The target is a family 4 glycosyltransferase from Alphaproteobacteria, possibly just one domain of it. The site was a mostly helical patch of leucines and phenylalanines, bordered by arginines and a lysine.

Target sequence: MSGLNLVVLRDPVPVWDAAAPAPPGPRLDFELIRERISGQYVSSASLKSPLARRLAGGNSAMAAAFATFEVRAQAANVFTTGEEIAFRLLPLLNASSWKGRLFSVIHSSHSFKWRQAARLLGTAKVGTYFTVSTQQRDVLVQKAGLPADKVVFIHHSVDADFYDPSKAPAASGEGYVFACGLENRDYATLTAAAAQVPWPVRVQAYGFFPQADARDEGLPANLEINRTRLSHDDLRARYAGARFVVVPLHAVPYAAGATGILEAMAMGKAVIATQSSGLADYIAPDTILKVPAGDPARLADAMGALWRDPAACEEMGRANREWVLRHASIERYTAAIADRILAD

Starting design, an 89-residue minibinder: GLSPEEEEKIHKQILALIRELFKNDPENGEEALEMHEEAWEMKQEGYSKDDLAFAKFRVIDHSFANLKDNPEAERIFKKLTELLHKLFP

In silico complex, binder last:
Amino acid sequence: MSGLNLVVLRDPVPVWDAAAPAPPGPRLDFELIRERISGQYVSSASLKSPLARRLAGGNSAMAAAFATFEVRAQAANVFTTGEEIAFRLLPLLNASSWKGRLFSVIHSSHSFKWRQAARLLGTAKVGTYFTVSTQQRDVLVQKAGLPADKVVFIHHSVDADFYDPSKAPAASGEGYVFACGLENRDYATLTAAAAQVPWPVRVQAYGFFPQADARDEGLPANLEINRTRLSHDDLRARYAGARFVVVPLHAVPYAAGATGILEAMAMGKAVIATQSSGLADYIAPDTILKVPAGDPARLADAMGALWRDPAACEEMGRANREWVLRHASIERYTAAIADRILAD
Amino acid sequence: GLSPEEEEKIHKQILALIRELFKNDPENGEEALEMHEEAWEMKQEGYSKDDLAFAKFRVIDHSFANLKDNPEAERIFKKLTELLHKLFP
Repeated sequence: MSGLNLVVLRDPVPVWDAAAPAPPGPRLDFELIRERISGQYVSSASLKSPLARRLAGGNSAMAAAFATFEVRAQAANVFTTGEEIAFRLLPLLNASSWKGRLFSVIHSSHSFKWRQAARLLGTAKVGTYFTVSTQQRDVLVQKAGLPADKVVFIHHSVDADFYDPSKAPAASGEGYVFACGLENRDYATLTAAAAQVPWPVRVQAYGFFPQADARDEGLPANLEINRTRLSHDDLRARYAGARFVVVPLHAVPYAAGATGILEAMAMGKAVIATQSSGLADYIAPDTILKVPAGDPARLADAMGALWRDPAACEEMGRANREWVLRHASIERYTAAIADRILAD
Repeated sequence: GLSPEEEEKIHKQILALIRELFKNDPENGEEALEMHEEAWEMKQEGYSKDDLAFAKFRVIDHSFANLKDNPEAERIFKKLTELLHKLFP
């Protein structure tokens, strides 16, 4: 197979500028993949045809797919970072004479629309779809009917060289309970649990959902919600200052919240997580304390058990970091994907 | 290639399939018809093969986004896609 390896992103990112110094913060998995496959970036900004840009209508995933299609003759292997690009690109490639192979990480296997797309598109020009949970892989194979040898589970990853407790300032004071992240978070349950305990609870919730100052009224005095963006270094320091971390989730059949669990584990923290079938590959260790979804009293009890037992927090935290280093490192993740792309 | 007469026949079949697919969703149906008519007009005006592929894909993407969860809708969508690829190769 002669031709280039492409890494397709919705939007350009700072790593696009190869002359720039290494970015501060955790390494980017798609850049490590690009390096390993000697790949070249394509993004929505790469789209050359003004008419194609108008037809994409401000949809960056569609523009990235169109940009990739424009250069398909030069491409032997195409890796897209998500199904939103892959499922727009693959129908164009299927209708063409292109002979290469498409690779993608698939994040949203739980919806009927996603499964319907995967089934209807087939896999004739697909090298591998990667899932970050065994449940997602099973849905693609069993419900969408994809060949099992084209769907590969890998653990999602964290940069444990960046998220390393030795790289954060020394913690001071009594600590706090920490929660962060936005996707599928059940902060209503955490708020209700915080009202039942006396120790400080801090939430980092910058971004996705609307911020409403009026909605902050009636919060327990021990609960602090930060809605402004933290630097990566400041987030690492917040993890380091925590007694333990809570990842409060709505129960869903997909791996929402895995990144937050892995960051806390890499920082050597004990973790309380919501029991969720979609997270089975991430909360299976006994070192993750699990609570039922939507149950503030059980969450408060779990917080109390850890708050009153610093030795347990330390032991669980050490085991959690060891697990990440063995199973969920960014090096393992990026190598596994790159090896599949480079295999004939 | 197709003759102009064969293309006109396929064009009318596509319109009929869009109307059937969206019989219970007229706003989205009208949008799909407008997208297809634009692709058809671009073909008559001699736009490039890649631009026509992108215009055709808009019809497919819109129709898929609104596709009902039943085998009859999927059958109609598959036929619609087949004809779109035939008209805009």

Nobody measured binding here; every structure and outcome came from computational prediction. Each mutant was built from and compared with the reference, meaning the best design up to that point.

## Mutant 1: positions 56 and 57

In the binder's third helix, Lys56 went to Arg and Phe57 to Arg. Lys56 had only grazed target Ala95, whereas Phe57 lay against target Met62, Phe66, Arg88, Pro91 and Leu92. The mutant was a much poorer predicted binder, with no reliable placement on the target. Putting a positive charge into that greasy pocket, beside Arg88, was the likelier problem.

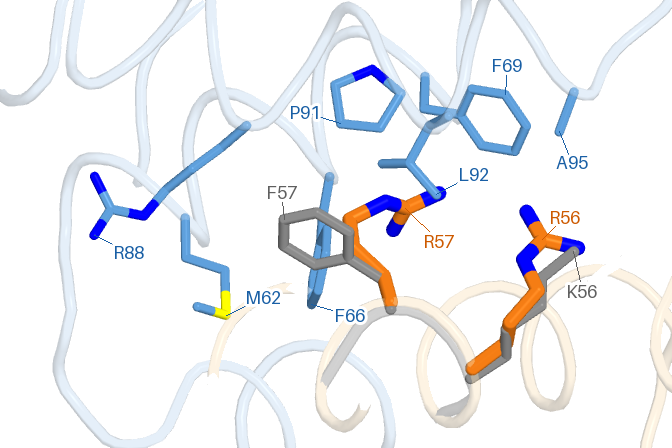
Phe57 to Arg and Lys56 to Arg, overlaid on the reference pose near target Phe66, Arg88 and Ala95, with old side chains gray, new ones orange and target residues blue. The close-ups each come from a single predicted structure, whose polar contacts are dashed; the text counts only contacts that most of the models share.

## Mutant 2: positions 61 and 77

The binder edits were Asp61 to Gln and, in the fourth helix, Phe77 to Leu. Asp61 had touched target Met62 and formed a salt bridge with Arg88, while Phe77 rested against target Leu120. Predicted binding fell sharply, and no trustworthy pose emerged. Either losing the charge pair or shrinking the hydrophobic side chain could have been responsible.

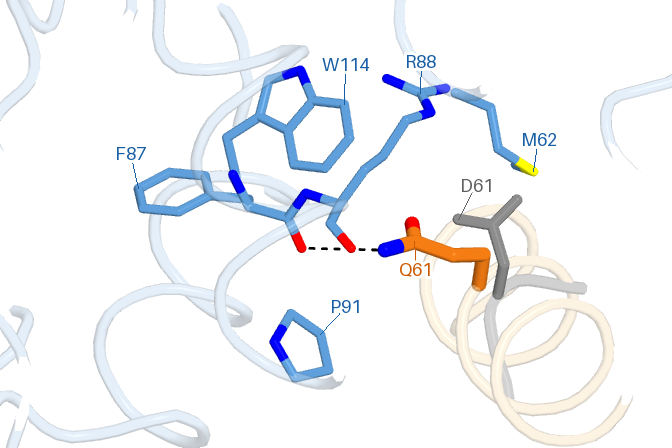
Asp61 to Gln, with target Met62, Arg88 and Trp114.

## Mutant 3: positions 51 and 77

Binder Asp51, which hydrogen-bonded to target Ser49 and touched target Leu51, became Asn. Binder Phe77, the neighbor of target Leu120, also became Asn. This design was expected to be a far weaker binder, and its position was uncertain. Suspicion fell on Phe77, since both designs replacing it fared badly, though neither changed it alone.

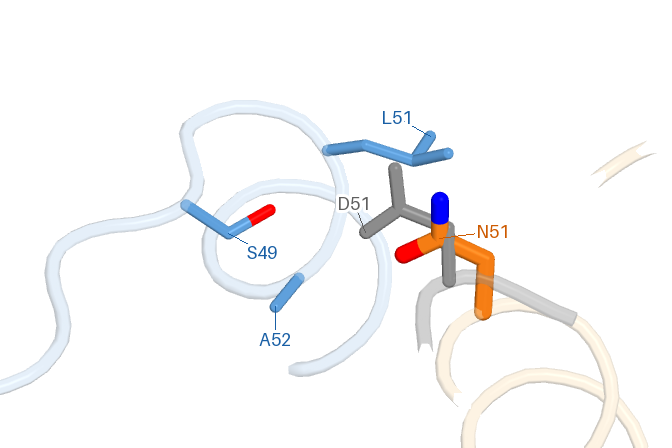
Asp51 to Asn, with target Ser49, Leu51 and Ala52.

## Mutant 4: positions 57 and 74

Binder Phe57, in the pocket around target Pro91, went to Trp, and binder Glu74 went to Arg. Glu74 had made a hydrogen bond to target Gln116 and a salt bridge with Arg119. The result was a far poorer predicted binder without a dependable pose. Trp may have been too bulky, and the new Arg may have repelled target Arg119.

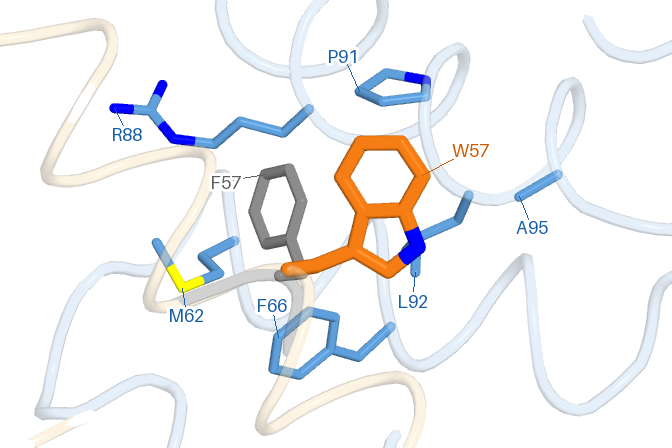
Phe57 to Trp, overlaid on the reference pose among target Phe66, Pro91 and Leu92.

## Mutant 5: positions 51, 54 and 69

The binder took Asp51 to Tyr, Phe54 to Leu and Asp69 to Glu. On the target, Asp51 had contacted Ser49 and Leu51, Phe54 had met Ala52, Phe66, Phe69, Glu70 and Leu92, and Asp69 had touched Phe112. The mutant was a comparable predicted binder, so the reference stayed.

Tyr51 and Glu69 preserved their predecessors' contacts, and Leu54 gave up only Glu70. Binder Asp50 gained target Phe69, while Phe57 lost target Met62 and Phe66. Apparently position 54 could manage without a ring, and position 51 without a charge.

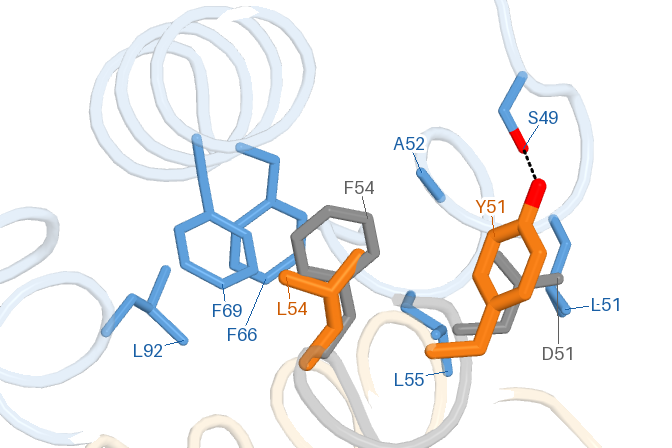
Phe54 to Leu and Asp51 to Tyr, with target Ser49, Leu51, Phe66 and Phe69.

## Mutant 6: positions 50 and 57

Binder Asp50, salt-bridged to target Arg72, changed to Arg, and the pocket residue Phe57 changed to Tyr. A much weaker binder was expected, with no credible docking position. The first edit set like charges face to face, and the second probably pushed a hydroxyl into nonpolar surroundings. Either could have sufficed.

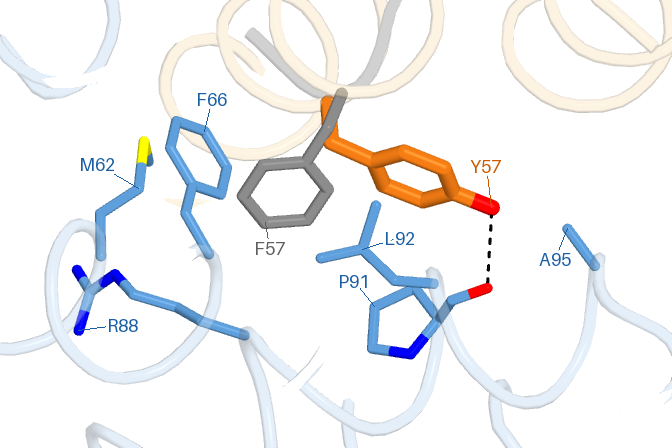
Phe57 to Tyr, with target Met62, Phe66, Pro91 and Leu92.

## Mutant 7: positions 49 and 67

Binder Lys49, which had no consistent partner, became Arg. Leu67, a binder loop residue with a backbone hydrogen bond to target Lys113, became Met. This was a better predicted binder and became the reference.

Met67 retained the backbone bond, and Arg49 still had no regular contact. Binder Asp69 gained a salt bridge with target Lys113, and Glu74 reached target Leu120, although binder Met42, Asp51 and Phe64 lost some contact. The loop may have settled more favorably, but the contacts gave no clear explanation.

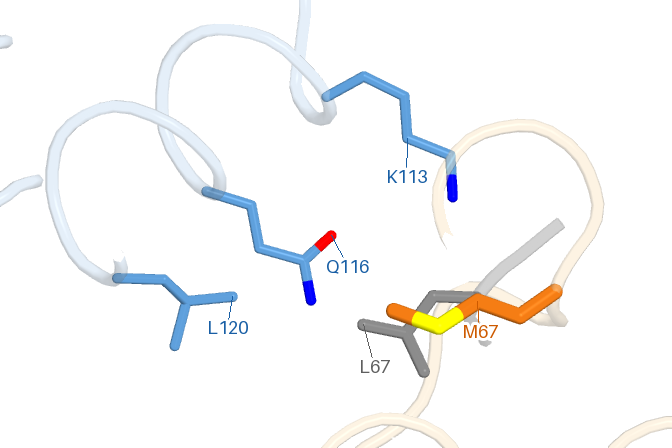
Leu67 to Met, with target Lys113, Gln116 and Leu120.

## Mutant 8: positions 50 and 54

The edits were binder Asp50 to Tyr and Phe54 to Arg. Asp50 had touched target Phe69 and paired with Arg72, and Phe54 had occupied the hollow lined by target Ala52, Phe66, Phe69 and Leu92. The pair made a much poorer predicted binder that could not be placed reliably. Removing a salt bridge while burying a charge was a plausible cause.

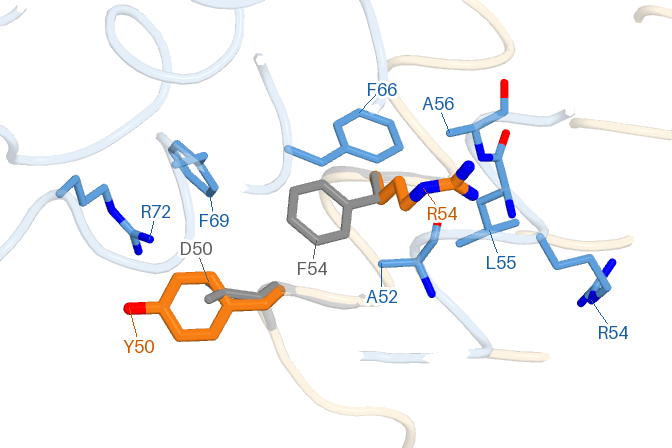
Phe54 to Arg and Asp50 to Tyr, overlaid on the reference pose near target Phe66, Phe69 and Arg72.

## Mutant 9: positions 57 and 65

Binder Phe57, still in its pocket, went to Met, and Ala65, which only brushed target Lys113, went to Gln. The mutant was expected to be a stronger binder, and both edits were carried forward.

Met57 contacted target Phe66, Arg88, Pro91 and Leu92 but no longer Met62. Gln65 lightly touched target Arg88, Lys113 and Trp114. A flexible, nonpolar side chain may have fitted where Arg, Trp and Tyr did not, although Gln65 could also have contributed.

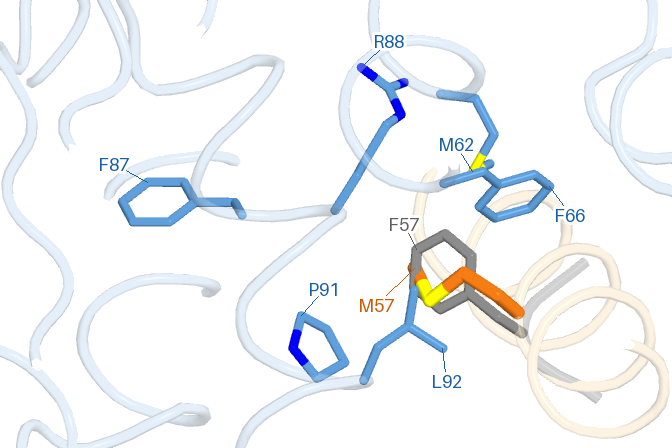
Phe57 to Met, with target Phe66, Arg88, Pro91 and Leu92.

## Mutant 10: positions 53, 60 and 74

The binder received Ala53 to Leu, Ile60 to Met and Glu74 to Phe. Ala53 had skimmed target Phe69 and Leu92, Ile60 had no lasting contact, and Glu74 had engaged target Gln116, Arg119 and Leu120. Out came a better predicted binder, which took over as the reference.

Leu53 nestled against target Phe69 and Ala95, Met60 grazed Pro91, and Phe74 spread across Phe112, Lys113, Gln116 and Ala117. Binder Arg49 now hydrogen-bonded to the backbone of target Ala95. Added hydrophobic coverage probably outweighed the lost salt bridges to target Arg119 and Lys113, though no single edit could be credited.

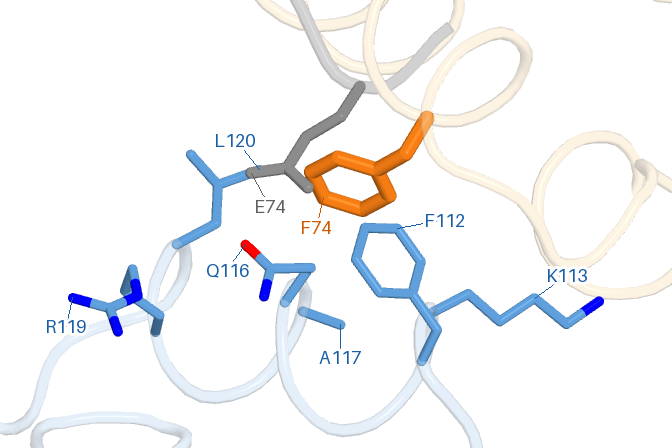
Glu74 to Phe, with target Phe112, Lys113, Gln116 and Ala117.

## Mutant 11: positions 54, 58 and 71

Binder Phe54, in its hydrophobic hollow, became Tyr, Arg58 became Val, and Pro71 became Glu. Arg58 had touched target Leu55 and sat near the like-charged target Arg54, while Pro71 leaned on target Phe112. Predicted binding was essentially unchanged, and the edits were dropped.

Tyr54 and Glu71 kept the same partners, and Val58 met target Leu55 and Phe66. Removing the like-charge pairing brought no evident benefit, perhaps because solvent already screened it.

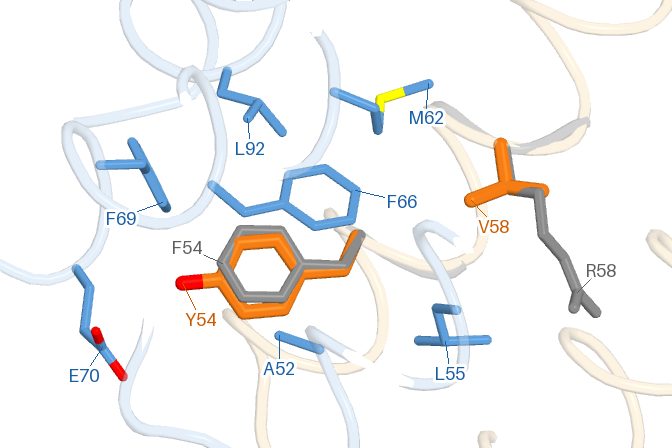
Phe54 to Tyr and Arg58 to Val, with target Leu55, Phe66 and Phe69.

## Mutant 12: positions 8, 71 and 81

Here the binder had Glu8 to Lys, Pro71 to Glu and Thr81 to Val. Glu8, in the first helix, had no steady partner, Pro71 touched target Phe112, and Thr81 just reached target Leu120. Neither a stronger nor a weaker binder was expected, so the reference held. Glu71 maintained the Phe112 contact, while Lys8 and Val81 made no consistent ones, suggesting that these positions were peripheral.

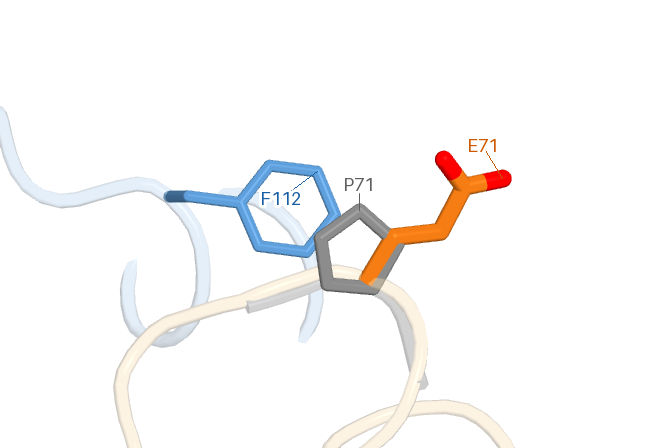
Pro71 to Glu, beside target Phe112.

## Mutant 13: positions 8, 49 and 71

Binder Glu8 to Lys, off the interface, and Pro71 to Glu, next to target Phe112, were combined with Arg49 to Lys. Arg49 had bonded to the backbone of target Ala95. The mutant matched the reference as a predicted binder and was not kept. Glu71 again touched Phe112, but Lys49 lost the hydrogen bond, which therefore seemed to contribute little.

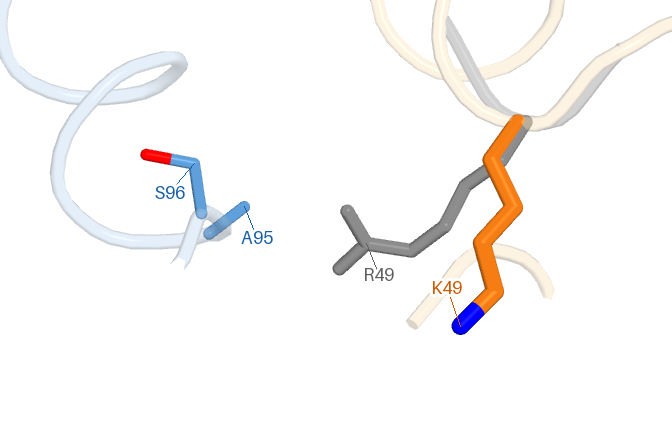
Arg49 to Lys, with target Ala95 and Ser96.

## Mutant 14: positions 54 and 81

Binder Phe54, beside target Phe66 and Phe69, went to Tyr, and Thr81, at the fringe of target Leu120, went to Val. The outcome was a similar predicted binder, leaving the reference in place. Tyr54 reproduced the old contacts, and Val81 had no stable partner. The hollow apparently had room for a hydroxyl.

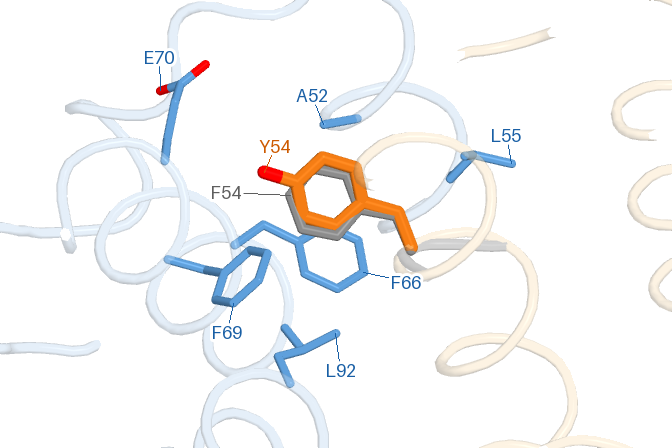
Phe54 to Tyr, with target Ala52, Phe66, Phe69 and Leu92.

## What the predictions favored

The best design was mutant 10, a far better predicted binder than the start, with a confidently modelled interface. It carried Lys49 to Arg, Ala53 to Leu, Phe57 to Met, Ile60 to Met, Ala65 to Gln, Leu67 to Met and Glu74 to Phe.

Final sequence: GLSPEEEEKIHKQILALIRELFKNDPENGEEALEMHEEAWEMKQEGYSRDDLLFAKMRVMDHSFQNMKDNPEAFRIFKKLTELLHKLFP

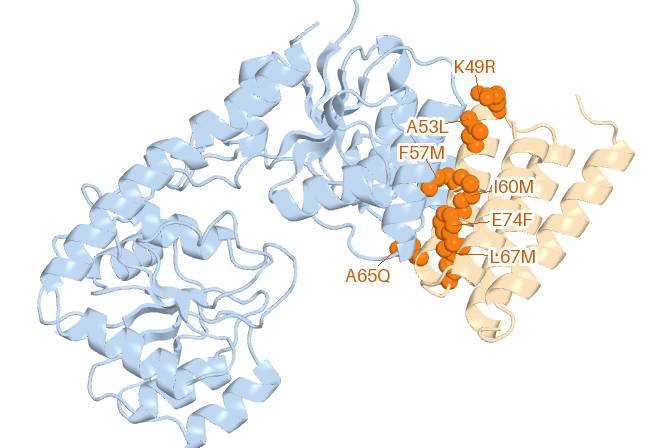
The final complex, with the target pale blue, the binder pale orange and side chains that differ from the start as orange spheres.

The predictions favored a hydrophobic strip along the binder's third helix, facing target Phe66, Phe69, Pro91 and Leu92: Leu at 53, Phe, Leu or Tyr at 54, and Met at 57. A second patch set binder Phe64 and Phe74 against the target's Phe112 to Ala117 stretch, with backbone hydrogen bonds to Lys113. Binder positions 8, 49, 58, 71 and 81 accepted the substitutions tried.

The results also favored keeping binder Asp50 and Asp61 opposite target Arg72 and Arg88, and retaining binder Phe77. They argued against Arg at binder positions 54, 57 or 74, and against Trp or Tyr at 57. Each of those warnings came from paired edits, so the individual blame remained an inference.